# Editing a minibinder against a Prolixibacter cofactor biosynthesis domain

Target sequence: MKSNLRFALAVNAQHLFEPRYFGDAEKFLLYDYREGEIAFCKELTNPAKSSHHSFATGSEEKAGLLTELFTSEKVDVLVSKKFGGNLKRVNRHFIPVIIMQDSPEEALEIMQKHIHWLMEERHKDPDSFQLFQINQGILKTSVRQDKPLHRNMFF

Starting binder sequence: NPDVINGVDMREYSRNLRAFYAERLERAKEAGIYSKEFEAEVRRQMPRQVEQFKEEIDGSSPNI

The target is a dinitrogenase iron-molybdenum cofactor biosynthesis domain-containing protein from Prolixibacter, or possibly one domain of it. The 64-residue binder sets two helices against target strands carrying I98, L131, Q133 and L139. Its tail follows the target's G84–N86 loop, and its opening loop lies near target R144.

All structures, and all judgments of stronger, weaker or unchanged binding, are computed rather than measured. Each candidate is built on, and compared with, the best design so far. Residues are the binder's unless marked as the target's.

## Candidate 1: F20Q

F20, on the first helix, rests against target G137 and L139. With F20Q, predicted affinity improves, and the edit is carried forward.

Q20 still touches target L139 and hydrogen-bonds to target N135 and the target I138 backbone, although R24 loses its bond to target Q136. An amide probably suits this spot because it pairs with polar groups that a phenyl ring leaves unused.

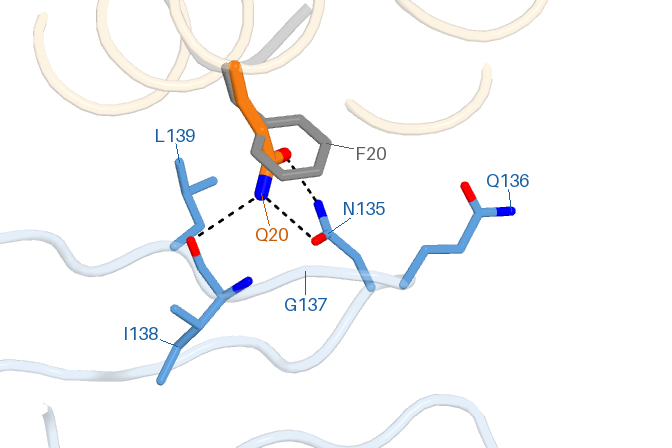
F20Q beside target N135, I138 and L139, with the old side chain gray, the new one orange and target residues blue. Only one of the repeated predictions is pictured each time, with dashes for its possible hydrogen bonds; some don't hold up in repeat predictions, and the text doesn't count them.

## Candidate 2: N16Q/D58M

N16, on the first helix, touches target L139 and hydrogen-bonds to the target K140 backbone. D58, in the tail, grazes target Y21 and F83–G85. This variant is predicted to bind far worse and is dropped.

It cannot be placed reliably on the target, so the loss cannot be traced to either edit.

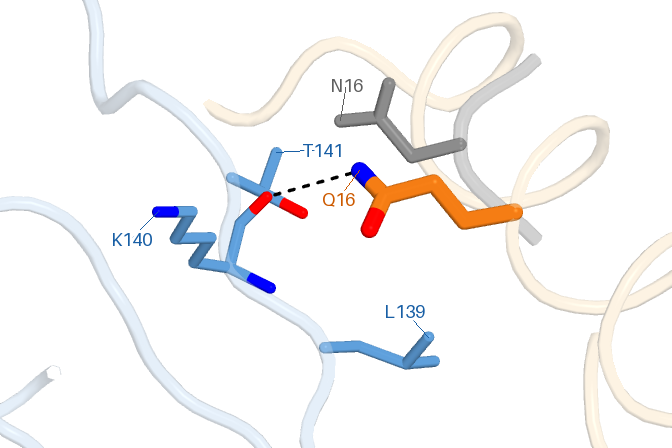
N16Q with target L139, K140 and T141.

## Candidate 3: D3F

D3 sits in the opening loop without a lasting target contact. With D3F, the binder's modelled hold loosens sharply, so D3 stays.

No dependable bound arrangement emerges, and the contacts do not explain why. An exposed aromatic ring might disturb the loop.

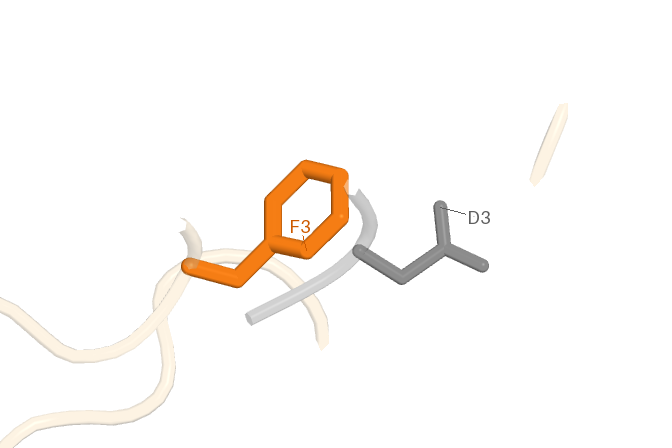
D3F overlaid on the earlier design's pose, with no target residue near enough to draw.

## Candidate 4: Q20T/N63H

Q20 bonds to target N135 and I138. N63, in the tail, lies against target Y21, hydrogen-bonds to target D24 and K62, and pairs its backbone with target G85 and N86. With Q20T/N63H in place, predicted engagement is far poorer, and neither edit is kept.

The binder's placement becomes uncertain. Threonine may be too short or histidine too bulky, but the effects cannot be separated.

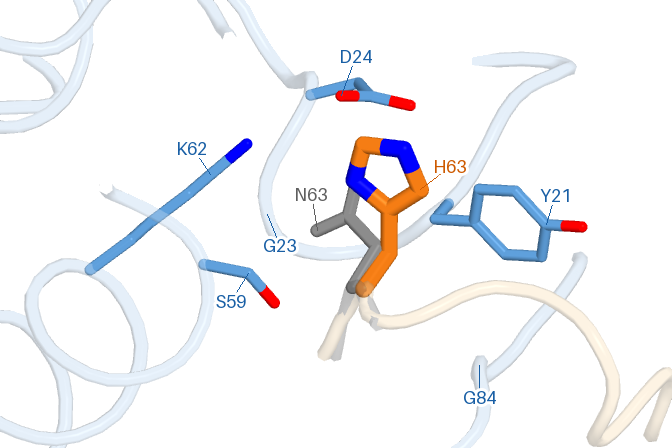
N63H with target Y21, D24 and K62.

## Candidate 5: E56W/P62S

E56, on the second helix, touches target I98, hydrogen-bonds to target Q133 and pairs backbones with target F83. The backbone of P62, in the tail, bonds to target S59 and N86. Computed affinity worsens greatly, and the pair is discarded.

There is no trustworthy complex to inspect. Tryptophan could crowd the site, while losing proline could slacken the tail.

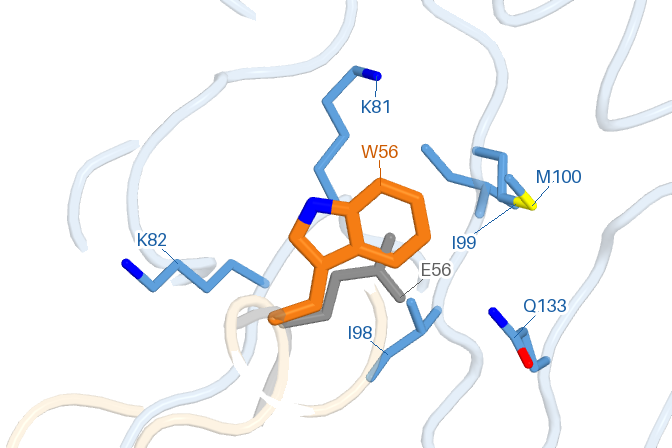
E56W with target K81, I98 and Q133.

## Candidate 6: Y13S

Y13, on the first helix, hydrogen-bonds to target Q133 and leans on target Q133 and L139. The Y13S variant is expected to bind much worse, so tyrosine remains.

Its binding position is unresolved. Serine keeps a hydroxyl but presumably lacks the ring's reach and packing surface.

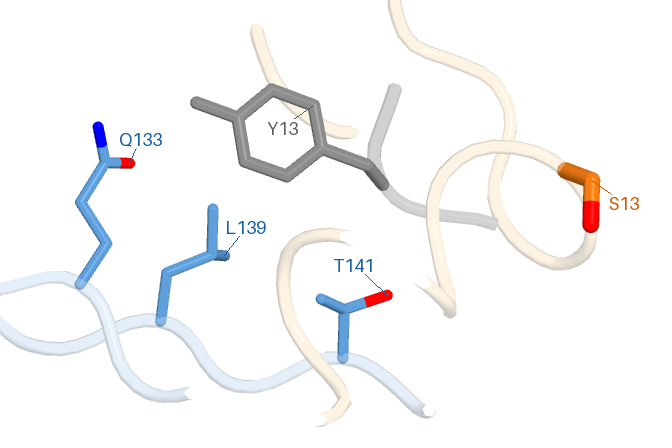
Y13S overlaid on the earlier design's pose, with target Q133, L139 and T141.

## Candidate 7: R24I/N63D

R24, on the first helix, now only brushes target Q136, while N63 bonds to target D24 and K62. With R24I/N63D, the predicted hold loosens greatly, and both edits are set aside.

No reliable placement results. Isoleucine removes a positive charge and aspartate adds a negative one near target D24, but this candidate cannot show which matters.

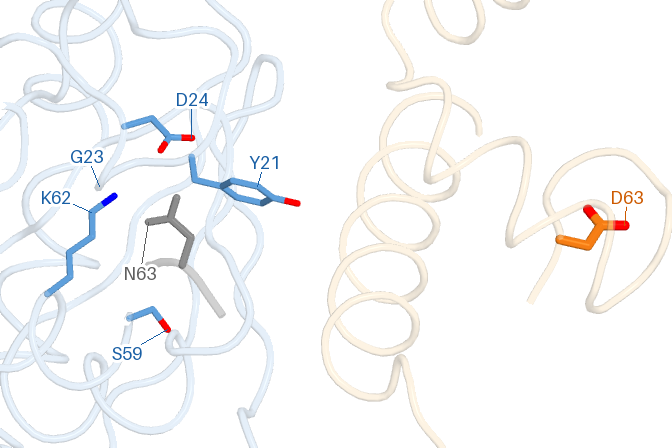
N63D overlaid on the earlier design's pose, with target Y21, D24 and K62.

## Candidate 8: E56Q

E56 contacts target F83, I98 and Q133, and glutamine offers a similar shape without the charge. With E56Q in place, the target is predicted to be engaged better. The best design so far becomes F20Q/E56Q.

Q56 trades the bond to target Q133 for bonds to the target K81 and I99 backbones. It keeps its other contacts and leans on target K81, while Q52 meets target M100. The likely reason is that an amide can donate hydrogen bonds to backbone carbonyls, which a carboxylate cannot.

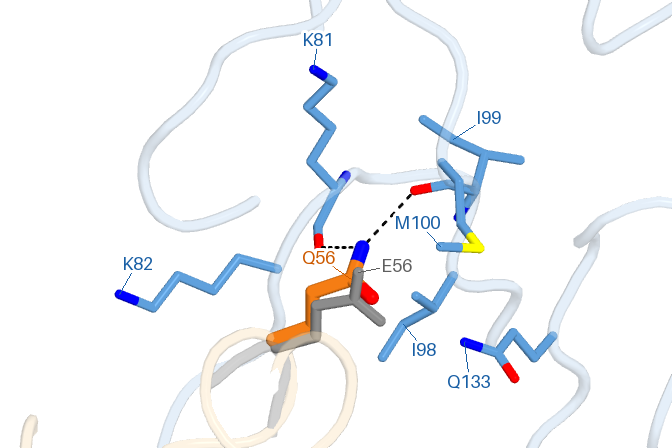
E56Q with target K81, I98, I99 and Q133.

## Candidate 9: V4E/F53Y

V4, in the opening loop, skims target R144. F53, on the second helix, sits against target L131 and Q133. Predicted affinity is roughly maintained, and the edits are not adopted.

E4 forms a salt bridge with target R144, Y53 additionally reaches target I98, and V8 and E12 meet target T141. Q56, however, stops packing against target K81. The gains may be offset by that loss or by the cost of stripping water from polar groups.

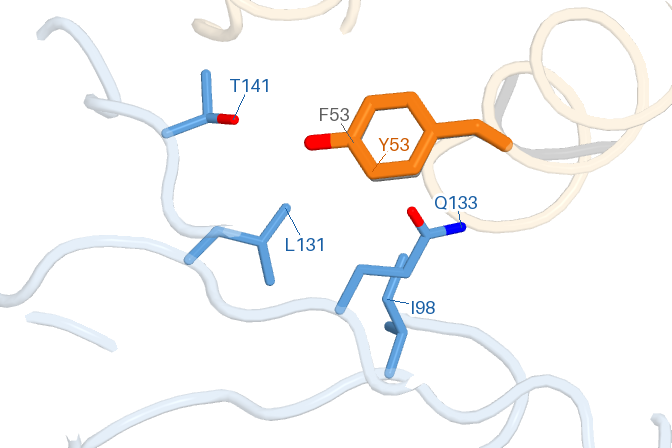
F53Y with target I98, L131 and Q133.

## Candidate 10: Q20R/R24I

Q20 bonds to target N135 and I138, and in the current model R24 again bonds to target Q136. This variant is computed to bind far worse and is dropped.

R20 retains only the contact with target L139, and I24 has no stable partner. Q56 and P62 also shed contacts. Losing the hydrogen bonds at this end of the helix is a plausible cause, though neither edit is isolated.

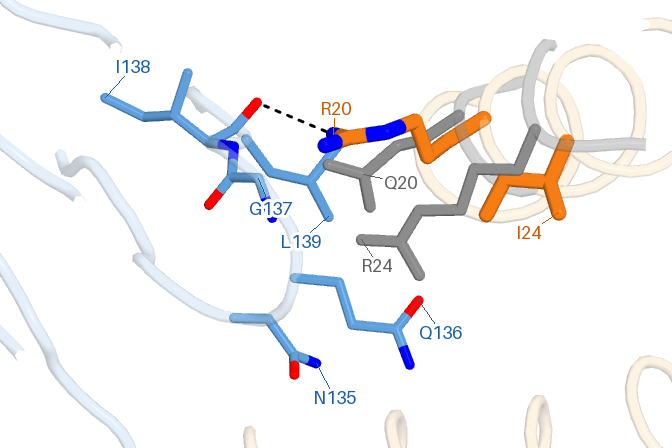
Q20R/R24I with target N135, Q136, I138 and L139.

## Candidate 11: Q20G/G59A

Q20 contacts target N135, I138 and L139, while G59, in the tail, lightly meets target G84 and G85. With Q20G/G59A, the modelled hold is much looser, so neither edit is kept.

G20 makes no lasting contact, and A59 merely grazes target G85. Elsewhere, contacts are both gained and lost. Removing the amide probably hurts, although glycine may also weaken the helix and alanine may strain the tail.

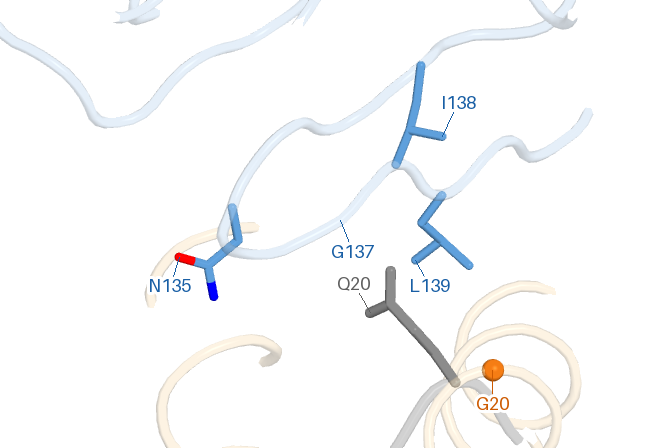
Q20G with target N135, I138 and L139.

## Candidate 12: Q56F

Q56 hydrogen-bonds to the target K81 and I99 backbones. With Q56F in place, predicted engagement falls far below that of the best design so far, and glutamine stays.

F56 keeps the backbone pairing with target F83 and lies against target I98 and M100, but its ring cannot replace the amide's bonds. Y13 and P62 lose contacts too. This position seems to need polar pairing more than hydrophobic bulk, consistent with the earlier tryptophan variant.

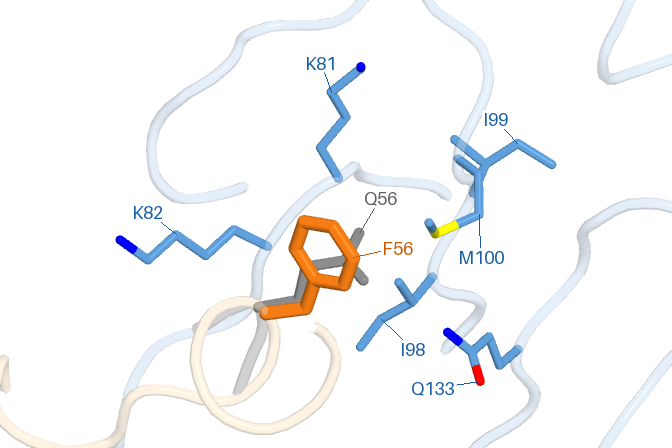
Q56F with target K81, I98, I99 and M100.

## Candidate 13: Y13E

Y13 spans target Q133 and L139, hydrogen-bonding to the former. With Y13E, computed affinity worsens, and the edit is discarded.

E13 only skims target Q133, L139 and T141, while E12 and Q20 lose bonds to target S142 and I138, respectively. As with serine, polarity apparently cannot substitute for the ring.

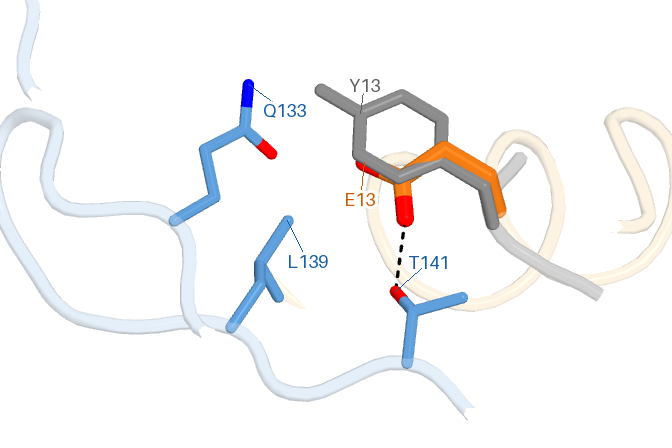
Y13E with target Q133, L139 and T141.

## Candidate 14: N16Q

N16 touches target L139 and bonds to the target K140 backbone. The N16Q variant is predicted to bind worse, so asparagine remains.

Q16 keeps the bond but loses the packing, and E12 loses a bond to target S142. The extra methylene may fit poorly between helix and strand. It could also have contributed to the N16Q/D58M result.

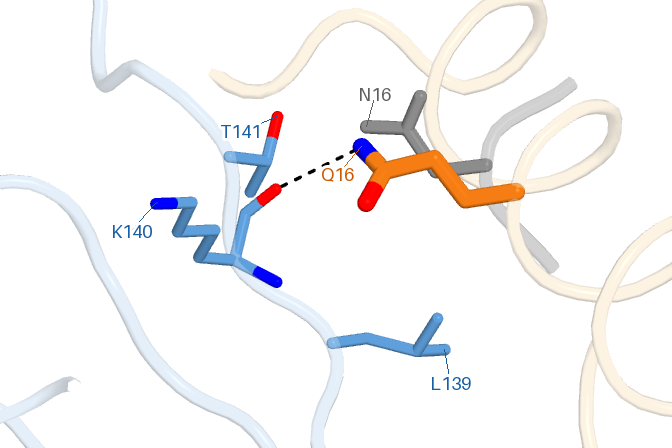
N16Q with target L139, K140 and T141.

## Candidate 15: D9L/N16Y

D9, in the opening loop, forms a salt bridge with target R144, and N16 contacts target L139 and K140. With D9L/N16Y, the expected hold loosens severely, and the pair is dropped.

The complex is too uncertain to read. Removing the salt bridge, forcing a large ring against the strand, or both could be responsible.

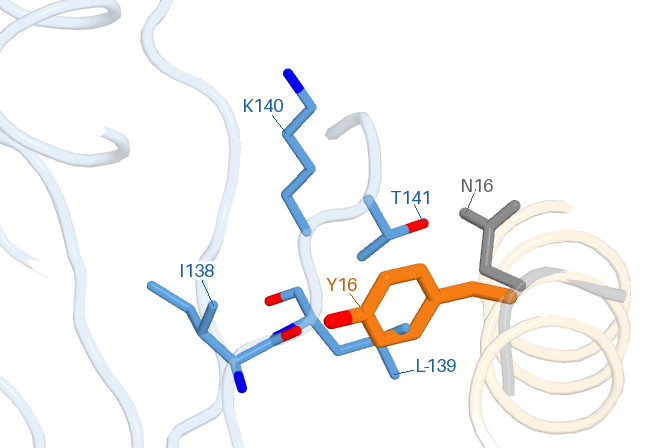
N16Y overlaid on the earlier design's pose, with target I138 through T141.

## Candidate 16: N1Q/Q45E

Neither N1, at the chain's start, nor Q45, on the second helix, touches the target consistently. With N1Q/Q45E in place, the target is predicted to be engaged better, and both edits join F20Q/E56Q.

The new residues make no lasting contact either. Elsewhere, V8 meets target L131 and the D9 backbone bonds to target T141 and S142, while N6 and Q20 lose packing against target L87 and L139, respectively. An indirect shift in seating is possible, but the contacts reveal neither how it would arise nor which edit matters.

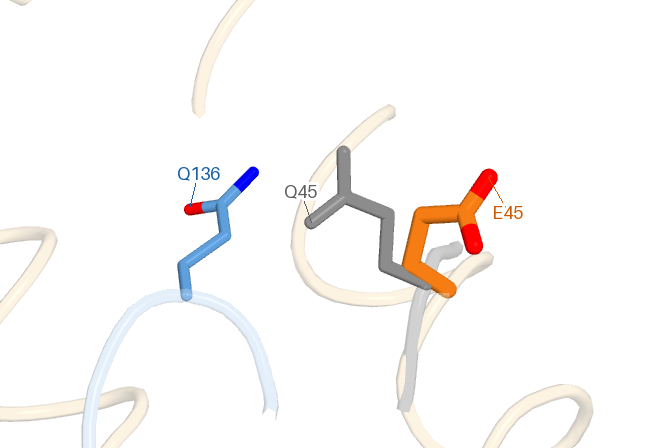
Q45E with target Q136.

## Candidate 17: Y13E

In the updated design, Y13 contacts target T141 as well as target Q133 and L139. With Y13E, predicted affinity worsens greatly, so Y13 is retained.

Glutamate again makes only glancing contact, and the newly gained V8 and D9 contacts disappear, although some packing is added elsewhere. The ring may help seat the neighboring loop.

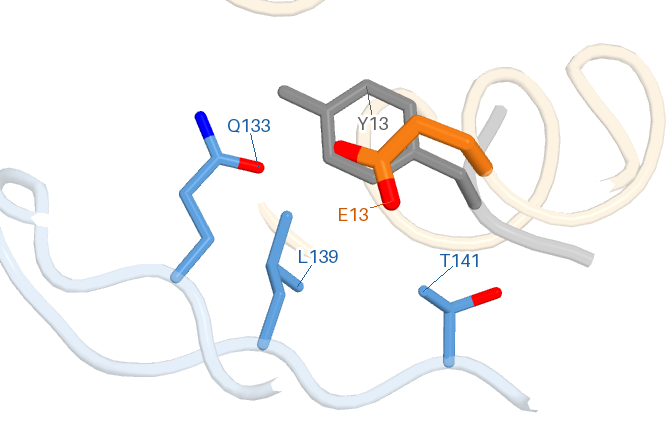
Y13E beside target Q133, L139 and T141.

## Candidate 18: Q52I/D58L

Q52, on the second helix, rests on target M100, and D58 brushes target Y21 and K82–G84. This variant is expected to bind worse and is not adopted.

I52 still meets target M100, whereas L58 has no stable partner. Q49 and Q56 lose packing against target N135 and K81, respectively, though Q56 gains a bond to target Q133. Aspartate's charge might be useful near target K82, which would fit the D58M variant, but position 58 is never edited alone.

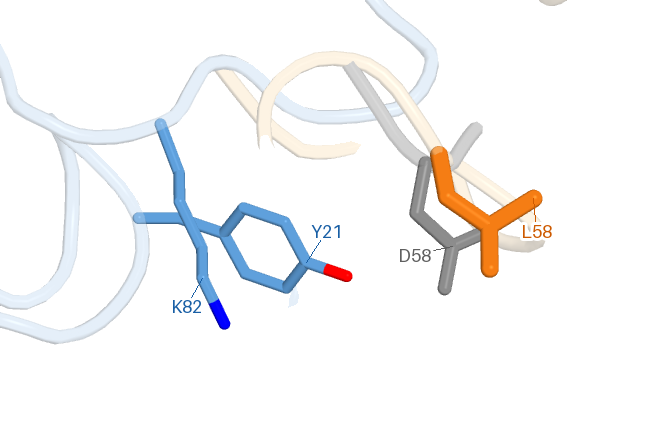
D58L with target Y21 and K82.

## Candidate 19: N63D

N63 touches target Y21 and G58, hydrogen-bonds to target D24 and pairs backbones with target G85 and N86. With N63D, the modelled hold is essentially unchanged, and N63 stays.

D63 preserves the packing and backbone bonds and forms a salt bridge with target K62, but sits near negatively charged target D24. Attraction and repulsion probably cancel. This casts suspicion on R24I in the earlier R24I/N63D pair, although the surrounding design differs.

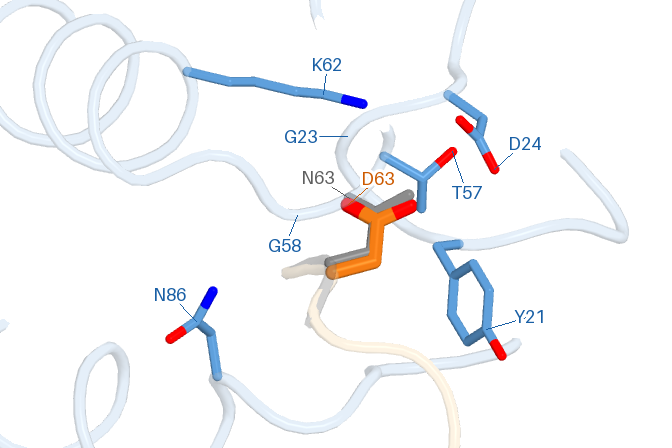
N63D with target Y21, D24, K62 and N86.

## The resulting design

The overall best is candidate 16, carrying N1Q/F20Q/Q45E/E56Q. It is predicted to bind far better than the starting design, and its interface is modelled with confidence.

Final binder sequence: QPDVINGVDMREYSRNLRAQYAERLERAKEAGIYSKEFEAEVRREMPRQVEQFKEQIDGSSPNI

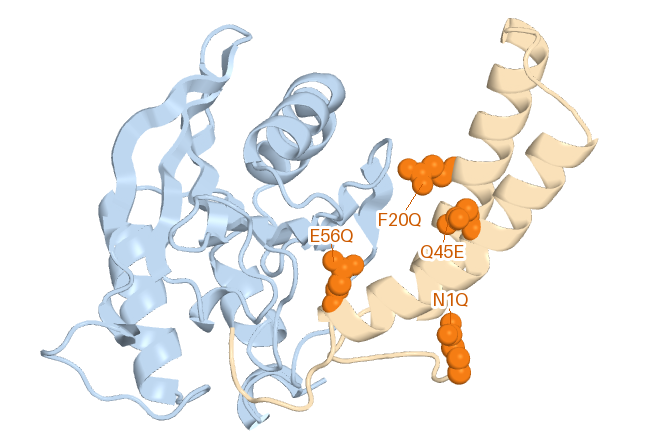
The whole final complex, with the target pale blue, the binder pale orange and side chains that differ from the start as orange spheres.

## What this target wants from a binder

The predictions favor amides that reach the target's backbone: Q20 for target I138, Q56 for target K81 and I99, and the shorter N16 for target K140. They also favor tyrosine at position 13, lying across target Q133, L139 and T141, with F53 providing another ring against target L131 and Q133.

The loops add backbone pairing, through G7 and D9 with target R144 and S142, and through S61 and N63 with the target G85–N86 stretch. Position 63 accepts asparagine or aspartate. I64, never edited, fills a hydrophobic patch formed by target F22, A63, L66 and V90.

The predictions argue against replacing Y13 with serine or glutamate, lengthening N16, or putting an aromatic ring at position 56 or 3. Paired edits suggest, less firmly, keeping D9, R24 and D58. Added hydrophobic bulk or a new salt bridge does not by itself ensure better predicted binding, and the clearest gains come from neutral side chains that hydrogen-bond to the target's backbone.